The binder, a nanobody, covers a largely helical face of a coil-containing protein from an unclassified Caudoviricetes virus, reaching onto neighbouring loops and strands. All structures and binding effects here are predictions from evaluating modelled interfaces, with nothing measured.

Target sequence: MSKVIYADCYDPDNRYVIYEDTPHEVVRNTYKWVNYKDKSGKLLPSPVQVLLKDLDKSHLETLCYFTLKGFPESVNKFMVDEWNYRIDMEI

Starting nanobody: DVQLVESGGGLVQPGGSLRLSCAASGDTSSINAMGWYRQAPGKQRELVATILSYGSTIYADSVKGRFTISRDNAKNTVYLQMNSLRPEDTAVYYCNAKVVRSEYDLTDYWGQGTLVTVSS

Modelled complex:
Amino acid sequence: MSKVIYADCYDPDNRYVIYEDTPHEVVRNTYKWVNYKDKSGKLLPSPVQVLLKDLDKSHLETLCYFTLKGFPESVNKFMVDEWNYRIDMEI
Amino acid sequence: DVQLVESGGGLVQPGGSLRLSCAASGDTSSINAMGWYRQAPGKQRELVATILSYGSTIYADSVKGRFTISRDNAKNTVYLQMNSLRPEDTAVYYCNAKVVRSEYDLTDYWGQGTLVTVSS
């Protein structure tokens, strides 16, 4: 049985889980980052979900460091794996 | 406020090895990651390697398999072991520390740089 390393708690209508052995090709199309504020720090009228693969480069880089504290270890792993994926795929 | 001091640069033959060191001082508890960038003459500064506070690493494609970044938390020091050096690795190598204050606010701190020359 594969171990669950992340379970979505944000969207009750579209919950998902990620397993320890889930390939990153699947993870990047599954995990969603939730933005509560825009880049200027202003609170959004409602939070916006962004797929891991759709995070812009500068935001992803910051999230690799930001998620080191106060987040599940798996979330930081997803950010770092996506960064390395883009380097490996030259994107 | 963070201060970084690099050492270990020098002249080495192709195929040789060097080990760079970077000691951090000041507000070191705020550092989220440390790493190495390099800048060759006429080129933009580029990432070489980064080590995050929990041990995850990020490498540029051009150095994977040849360079290894490591950290000694007791000394607030990171190392870059550079093996199988090539002339194209010639550059000034800069130590970098990253302090993140929010998901959109990342501050970089830089050392003064150490020159690595790979030439026969």

Numbering runs sequentially along each chain, without an antibody scheme. Replacements are always in the binder, and each design is built on and compared with the current lead, initially the starting nanobody.

## Design 1: positions 102 and 106

What does Ser102Lys + Leu106Arg do in CDR3?

Prediction: It ranks lower, with no reliable binding pose. Leu106 rests against target Thr62 and Tyr65, while Ser102 only grazes the target. Two long, positive side chains may suit this uncharged patch poorly.

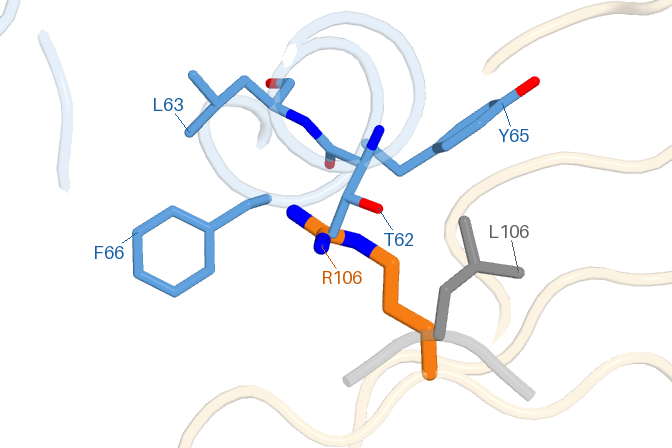
Leu106Arg overlaid on the earlier pose near target Thr62 and Tyr65, with the old side chain gray, the new orange and target residues blue. Each close-up shows one of several predicted models, with close polar atoms joined by dashes; the discussion ignores those that don't recur across predictions.

## Design 2: positions 52 and 104

How does Leu52Glu + Tyr104Gln fare?

Prediction: The pair ranks lower and cannot be placed with confidence. In the lead, CDR2's Leu52 touches target Cys64, Tyr65 and Leu68, and CDR3's Tyr104 lies against target Asp38, Lys39 and His59. Burying a charge or losing the ring could be responsible.

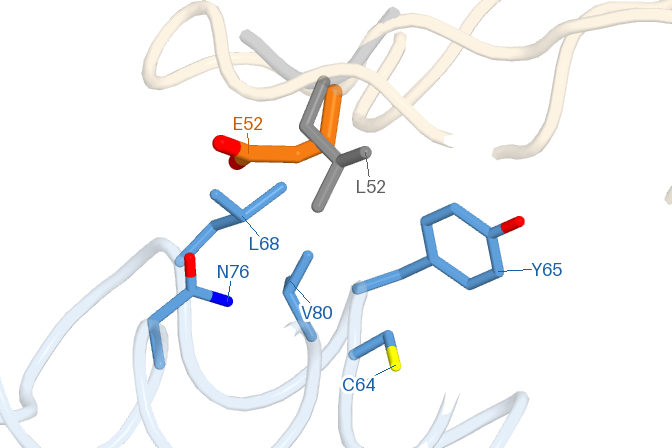
Leu52Glu overlaid on the earlier pose near target Cys64, Tyr65 and Leu68.

## Design 3: positions 100 and 102

What follows from Val100Trp + Ser102Gly?

Prediction: A lower rank, and an uncertain pose. Val100 sits against target Tyr65 and Phe66, where tryptophan may be too bulky. Glycine might also loosen CDR3.

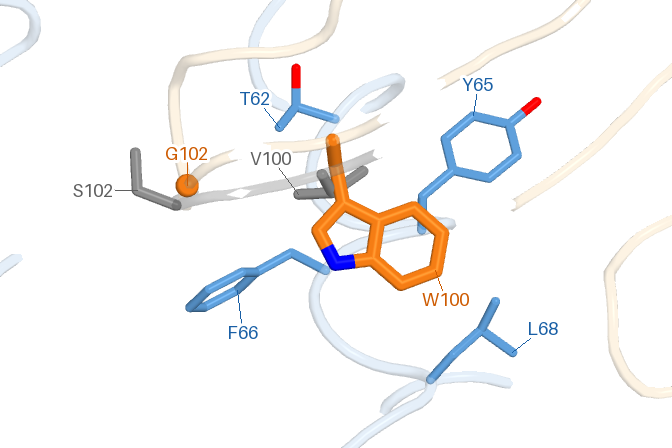
Val100Trp + Ser102Gly near target Tyr65 and Phe66.

## Design 4: positions 59 and 100

Where does Tyr59Leu + Val100Arg rank?

Prediction: Lower, without a dependable pose. CDR2's Tyr59 only brushes target Asn84 and Ile87, so the likelier cost is putting long, charged arginine against the target rings that Val100 contacts.

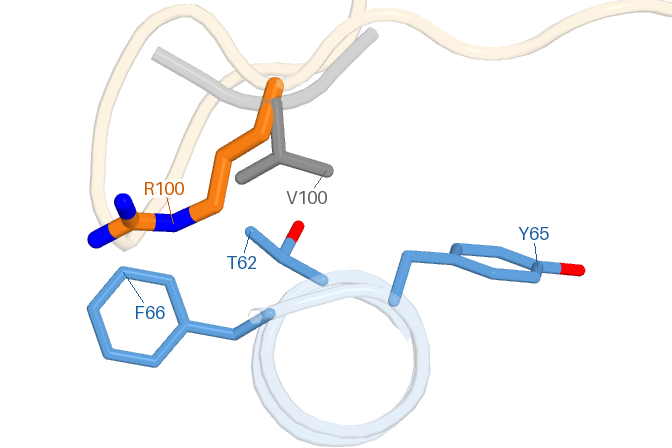
Val100Arg near target Tyr65 and Phe66.

## Design 5: positions 56 and 106

What is the effect of Ser56Tyr + Leu106Tyr?

Prediction: This ranks far higher and becomes the current lead. CDR2's Ser56 has no lasting contact, whereas Tyr56 lies along target Glu73, Lys77 and Val80 and hydrogen-bonds to Glu73. Tyr106 keeps leucine's partners. Binder Leu52 also reaches target Val80, and binder Thr57 gains a backbone hydrogen bond to target Asn84. The newly covered helix surface plausibly explains the gain, though neither replacement is tested alone.

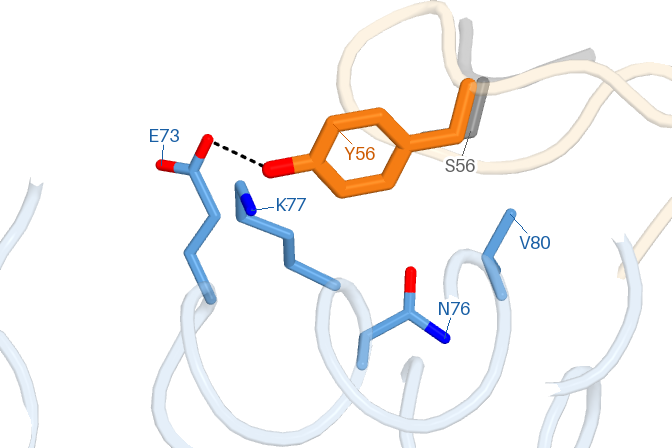
Ser56Tyr near target Glu73, Lys77 and Val80.

## Design 6: positions 56 and 103

How does Tyr56Trp + Glu103Leu compare?

Prediction: It ranks far lower. Trp56 keeps target Lys77 and Val80 and adds Asn76, but loses Glu73. CDR3's Leu103 touches target Trp33 and Phe71, giving up glutamate's hydrogen bonds to Trp33 and His59. An oversized ring at 56 or a wholly nonpolar residue at 103 may be the problem.

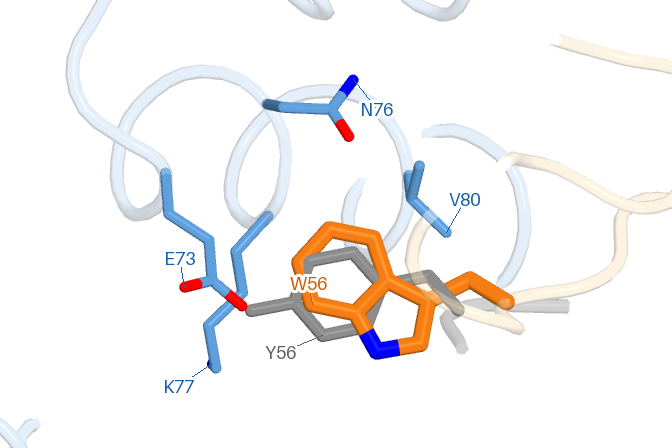
Tyr56Trp near target Glu73, Asn76, Lys77 and Val80.

## Design 7: positions 50 and 54

What happens with Thr50Arg + Tyr54Glu in CDR2?

Prediction: The design ranks far lower, and its pose is unresolved. In the current lead, Thr50 skims target Tyr65 and Tyr54 leans on target Glu73. Glutamate could repel that acid, and arginine may lack room.

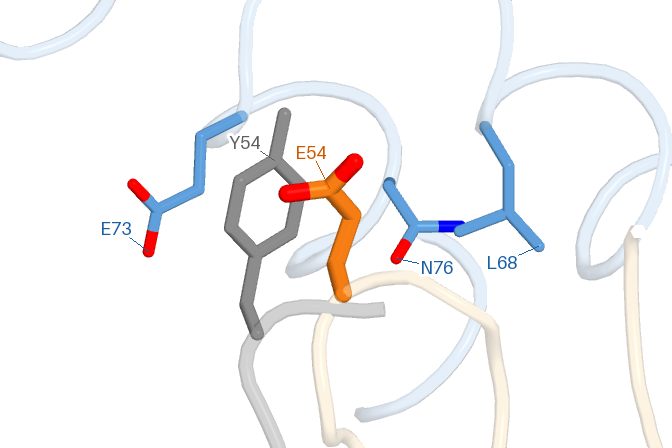
Tyr54Glu overlaid on the earlier pose near target Leu68, Glu73 and Asn76.

## Design 8: positions 54 and 106

What does Tyr54Met + Tyr106His bring?

Prediction: A far lower rank, with no trustworthy pose. Methionine removes the ring beside target Glu73, and histidine offers target Thr62 and Tyr65 a smaller, more polar partner. Either could weaken the packing.

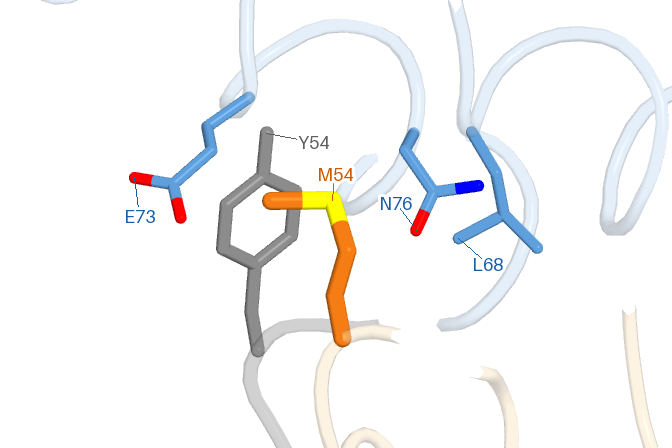
Tyr54Met near target Leu68, Glu73 and Asn76.

## Design 9: positions 52 and 104

How does Leu52Tyr + Tyr104Ile perform?

Prediction: It ranks far lower and finds no convincing placement. Tyrosine may crowd Leu52's space among target Tyr65, Leu68 and Val80. Isoleucine's side chain cannot reproduce the hydrogen bond that Tyr104 makes in the current lead to the backbone of target Lys37.

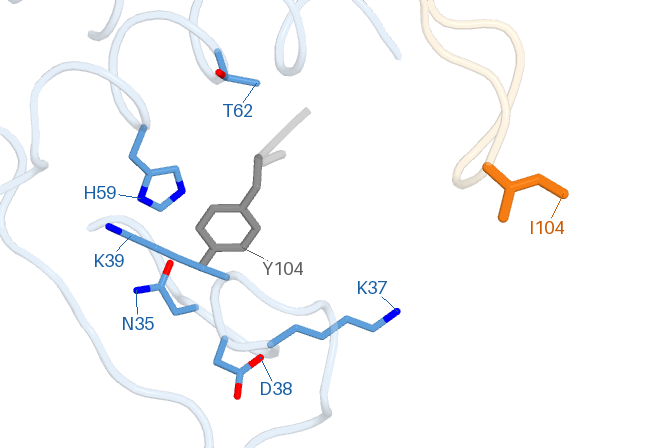
Tyr104Ile overlaid on the earlier pose near target Lys37, Asp38, Lys39 and His59.

## Design 10: position 52

What does Leu52Asn do alone?

Prediction: It ranks far higher, making this the current lead. Leucine's nonpolar contacts give way to hydrogen bonds with target Asn76 and the backbone of target Cys64, plus contact with Thr67. Binder Asn32 and Ser53 now hydrogen-bond to target Thr67, and binder Tyr54 rests against it. A small, neutral amide seems to satisfy polar groups in a site that looked hydrophobic.

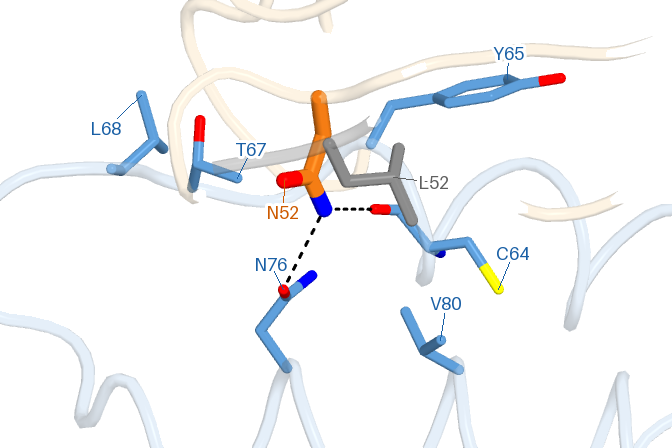
Leu52Asn near target Cys64, Thr67 and Asn76.

## Design 11: positions 32 and 104

Where does Asn32Asp + Tyr104Gln land?

Prediction: It ranks lower. In CDR1, Asp32 loses the hydrogen bond to target Thr67, perhaps because aspartate lacks asparagine's side-chain donor. Gln104 loses the bond to target Lys37's backbone and only skims that loop.

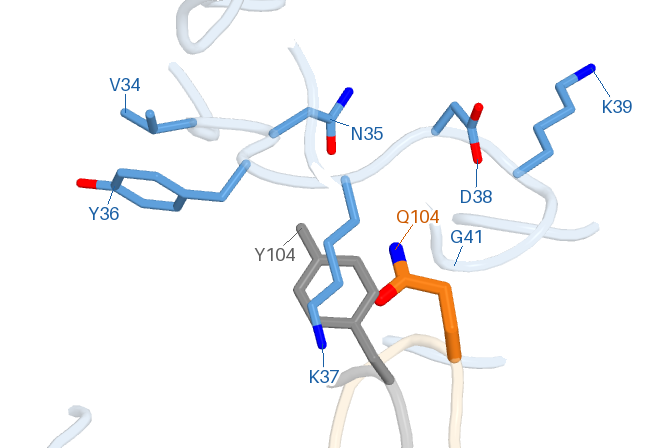
Tyr104Gln near target Lys37, Asp38 and Lys39.

## Design 12: positions 54 and 105

What comes of Tyr54Phe + Asp105Ser?

Prediction: The pair ranks higher and is carried forward as the current lead. Phe54 keeps tyrosine's contacts with target Thr67, Glu73 and Asn76, so the hydroxyl appears dispensable. Ser105 grazes target Thr62, where aspartate has no steady contact, and binder Asn32 adds a backbone hydrogen bond to target Thr67. These small shifts do not clearly explain the gain.

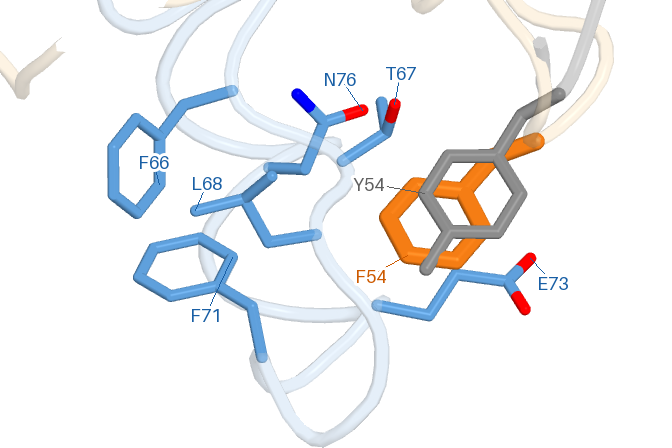
Tyr54Phe near target Thr67, Glu73 and Asn76.

## Design 13: positions 103 and 106

How does Glu103Gln + Tyr106Leu fare?

Prediction: It ranks about level, so the current lead stays. Gln103 keeps the hydrogen bonds to target Trp33 and His59, suggesting that charge is unnecessary. Leu106 retains target Thr62 and Tyr65 but loses the hydrogen bond Tyr106 now makes to target Glu61. A new bond from binder Thr50 to target Tyr65 may compensate.

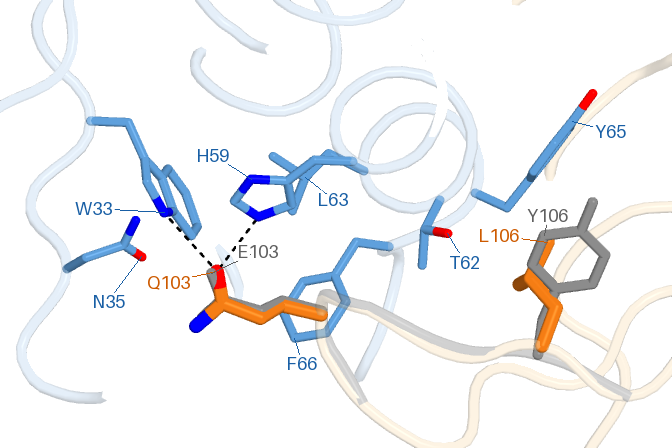
Glu103Gln + Tyr106Leu near target Trp33, His59, Thr62 and Tyr65.

## Design 14: positions 52 and 104

What is the result of Asn52Asp + Tyr104Thr?

Prediction: The design ranks far lower. Asp52 touches target Leu68 but loses both of asparagine's hydrogen bonds, consistent with its inability to donate to a backbone carbonyl. Thr104 loses the target's Lys37–Lys39 loop and only brushes His59 and Thr62.

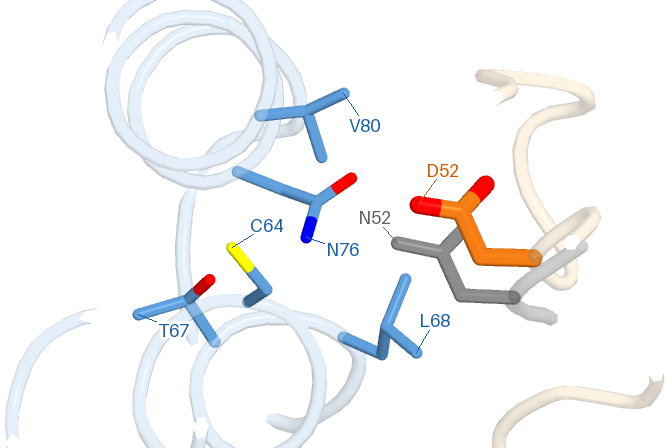
Asn52Asp near target Cys64, Leu68 and Asn76.

## Design 15: positions 53 and 106

How does Ser53Arg + Tyr106Asp compare?

Prediction: Its rank is far lower. Arg53 still meets target Thr67, but without serine's hydrogen bond. Asp106 makes scant contact with target Thr62 and Tyr65 and loses Glu61, whose like charge may repel it.

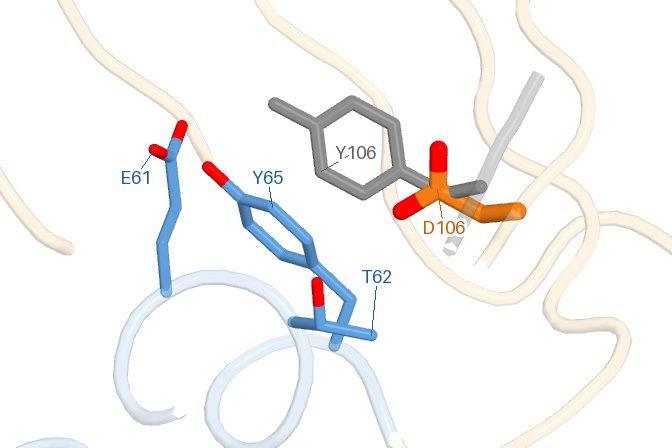
Tyr106Asp near target Glu61, Thr62 and Tyr65.

## Design 16: positions 56 and 103

What does Tyr56Phe + Glu103Ser do?

Prediction: The rank is essentially unchanged, and the current lead remains. Phe56 loses target Glu73 but lies against Asn76, Lys77 and Val80. Ser103 loses target Trp33, keeps Phe66 and makes a backbone hydrogen bond with His59. Binder Tyr104 gains a bond to target Asn35. Tyr56's hydroxyl thus looks optional, which points to size or Leu103 as the trouble in design 6.

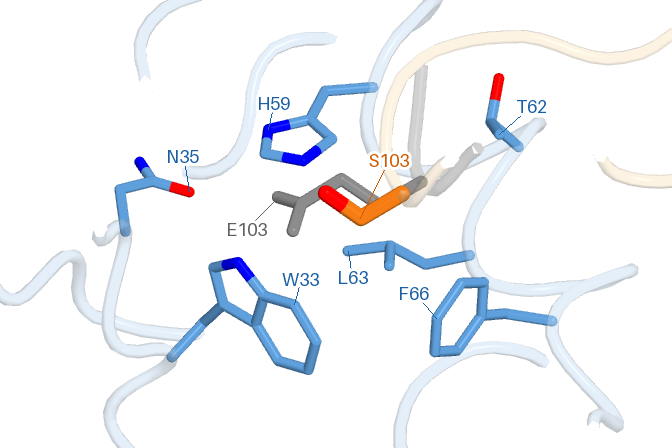
Glu103Ser near target Trp33, His59 and Phe66.

## Design 17: positions 54 and 106

Where does Phe54Met + Tyr106Phe rank?

Prediction: Lower. Both residues keep their neighbours, though Phe106 loses the hydrogen bond to target Glu61. Flexible methionine may fit target Thr67, Glu73 and Asn76 less snugly than a flat ring.

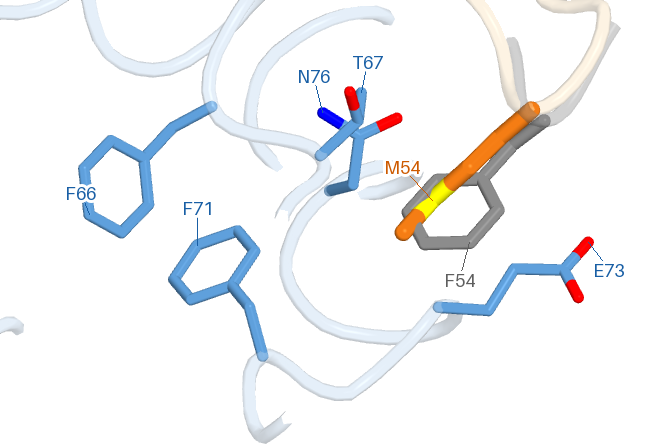
Phe54Met near target Thr67, Glu73 and Asn76.

## Design 18: positions 105 and 106

What follows from Ser105Asp + Tyr106Phe?

Prediction: It ranks about the same, leaving the current lead in place. Asp105, like serine, only grazes target Thr62, and Phe106 still covers target Glu61, Thr62 and Tyr65 without the hydrogen bond. This suggests that position 54 drives both the drop in design 17 and the gain in design 12.

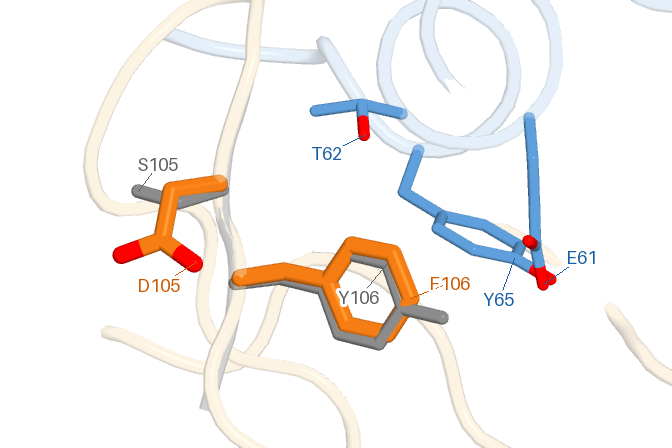
Ser105Asp + Tyr106Phe near target Glu61, Thr62 and Tyr65.

## What this target wants

Design 12 is the best overall, carrying Leu52Asn + Tyr54Phe + Ser56Tyr + Asp105Ser + Leu106Tyr. It ranks far higher than the start, with a confidently predicted interface.

Final nanobody: DVQLVESGGGLVQPGGSLRLSCAASGDTSSINAMGWYRQAPGKQRELVATINSFGYTIYADSVKGRFTISRDNAKNTVYLQMNSLRPEDTAVYYCNAKVVRSEYSYTDYWGQGTLVTVSS

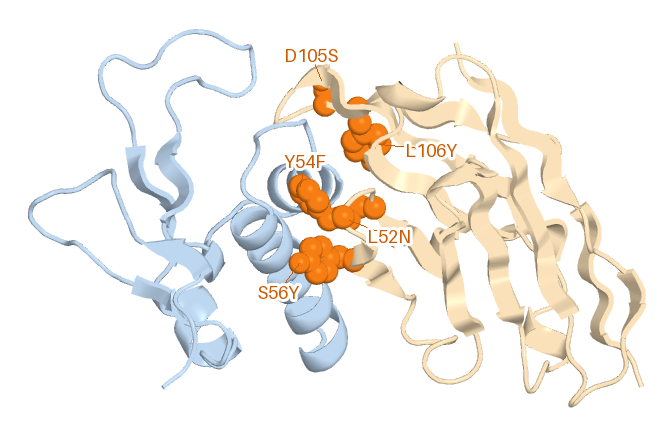
The final complex, with the target pale blue, the binder pale orange and side chains that differ from the start as orange spheres.

In CDR2, the predictions favor asparagine at 52, bonding to target Cys64 and Asn76, with binder Asn32 and Ser53 holding target Thr67. They favor phenylalanine at 54, and tyrosine or phenylalanine at 56 against target Lys77 and Val80. Only Leu52Asn is tested alone, so the other preferences are inferred from pairs.

In CDR3, they favor compact Val100 against target Tyr65 and Phe66, a polar residue at 103 near target His59, and Tyr104 along the target's Lys37–Lys39 loop. Position 106 accepts tyrosine, phenylalanine or leucine over target Thr62 and Tyr65, while 105 seems to matter little. Framework Lys64 keeps a salt bridge to target Asp88, though its importance is untested.

The predictions argue against adding charge at binder positions 32, 50, 52, 53, 54, 100 or 106, against bulky rings at 52 or 100, against pairing Trp56 with Leu103, and against giving up the rings at 54 and 104.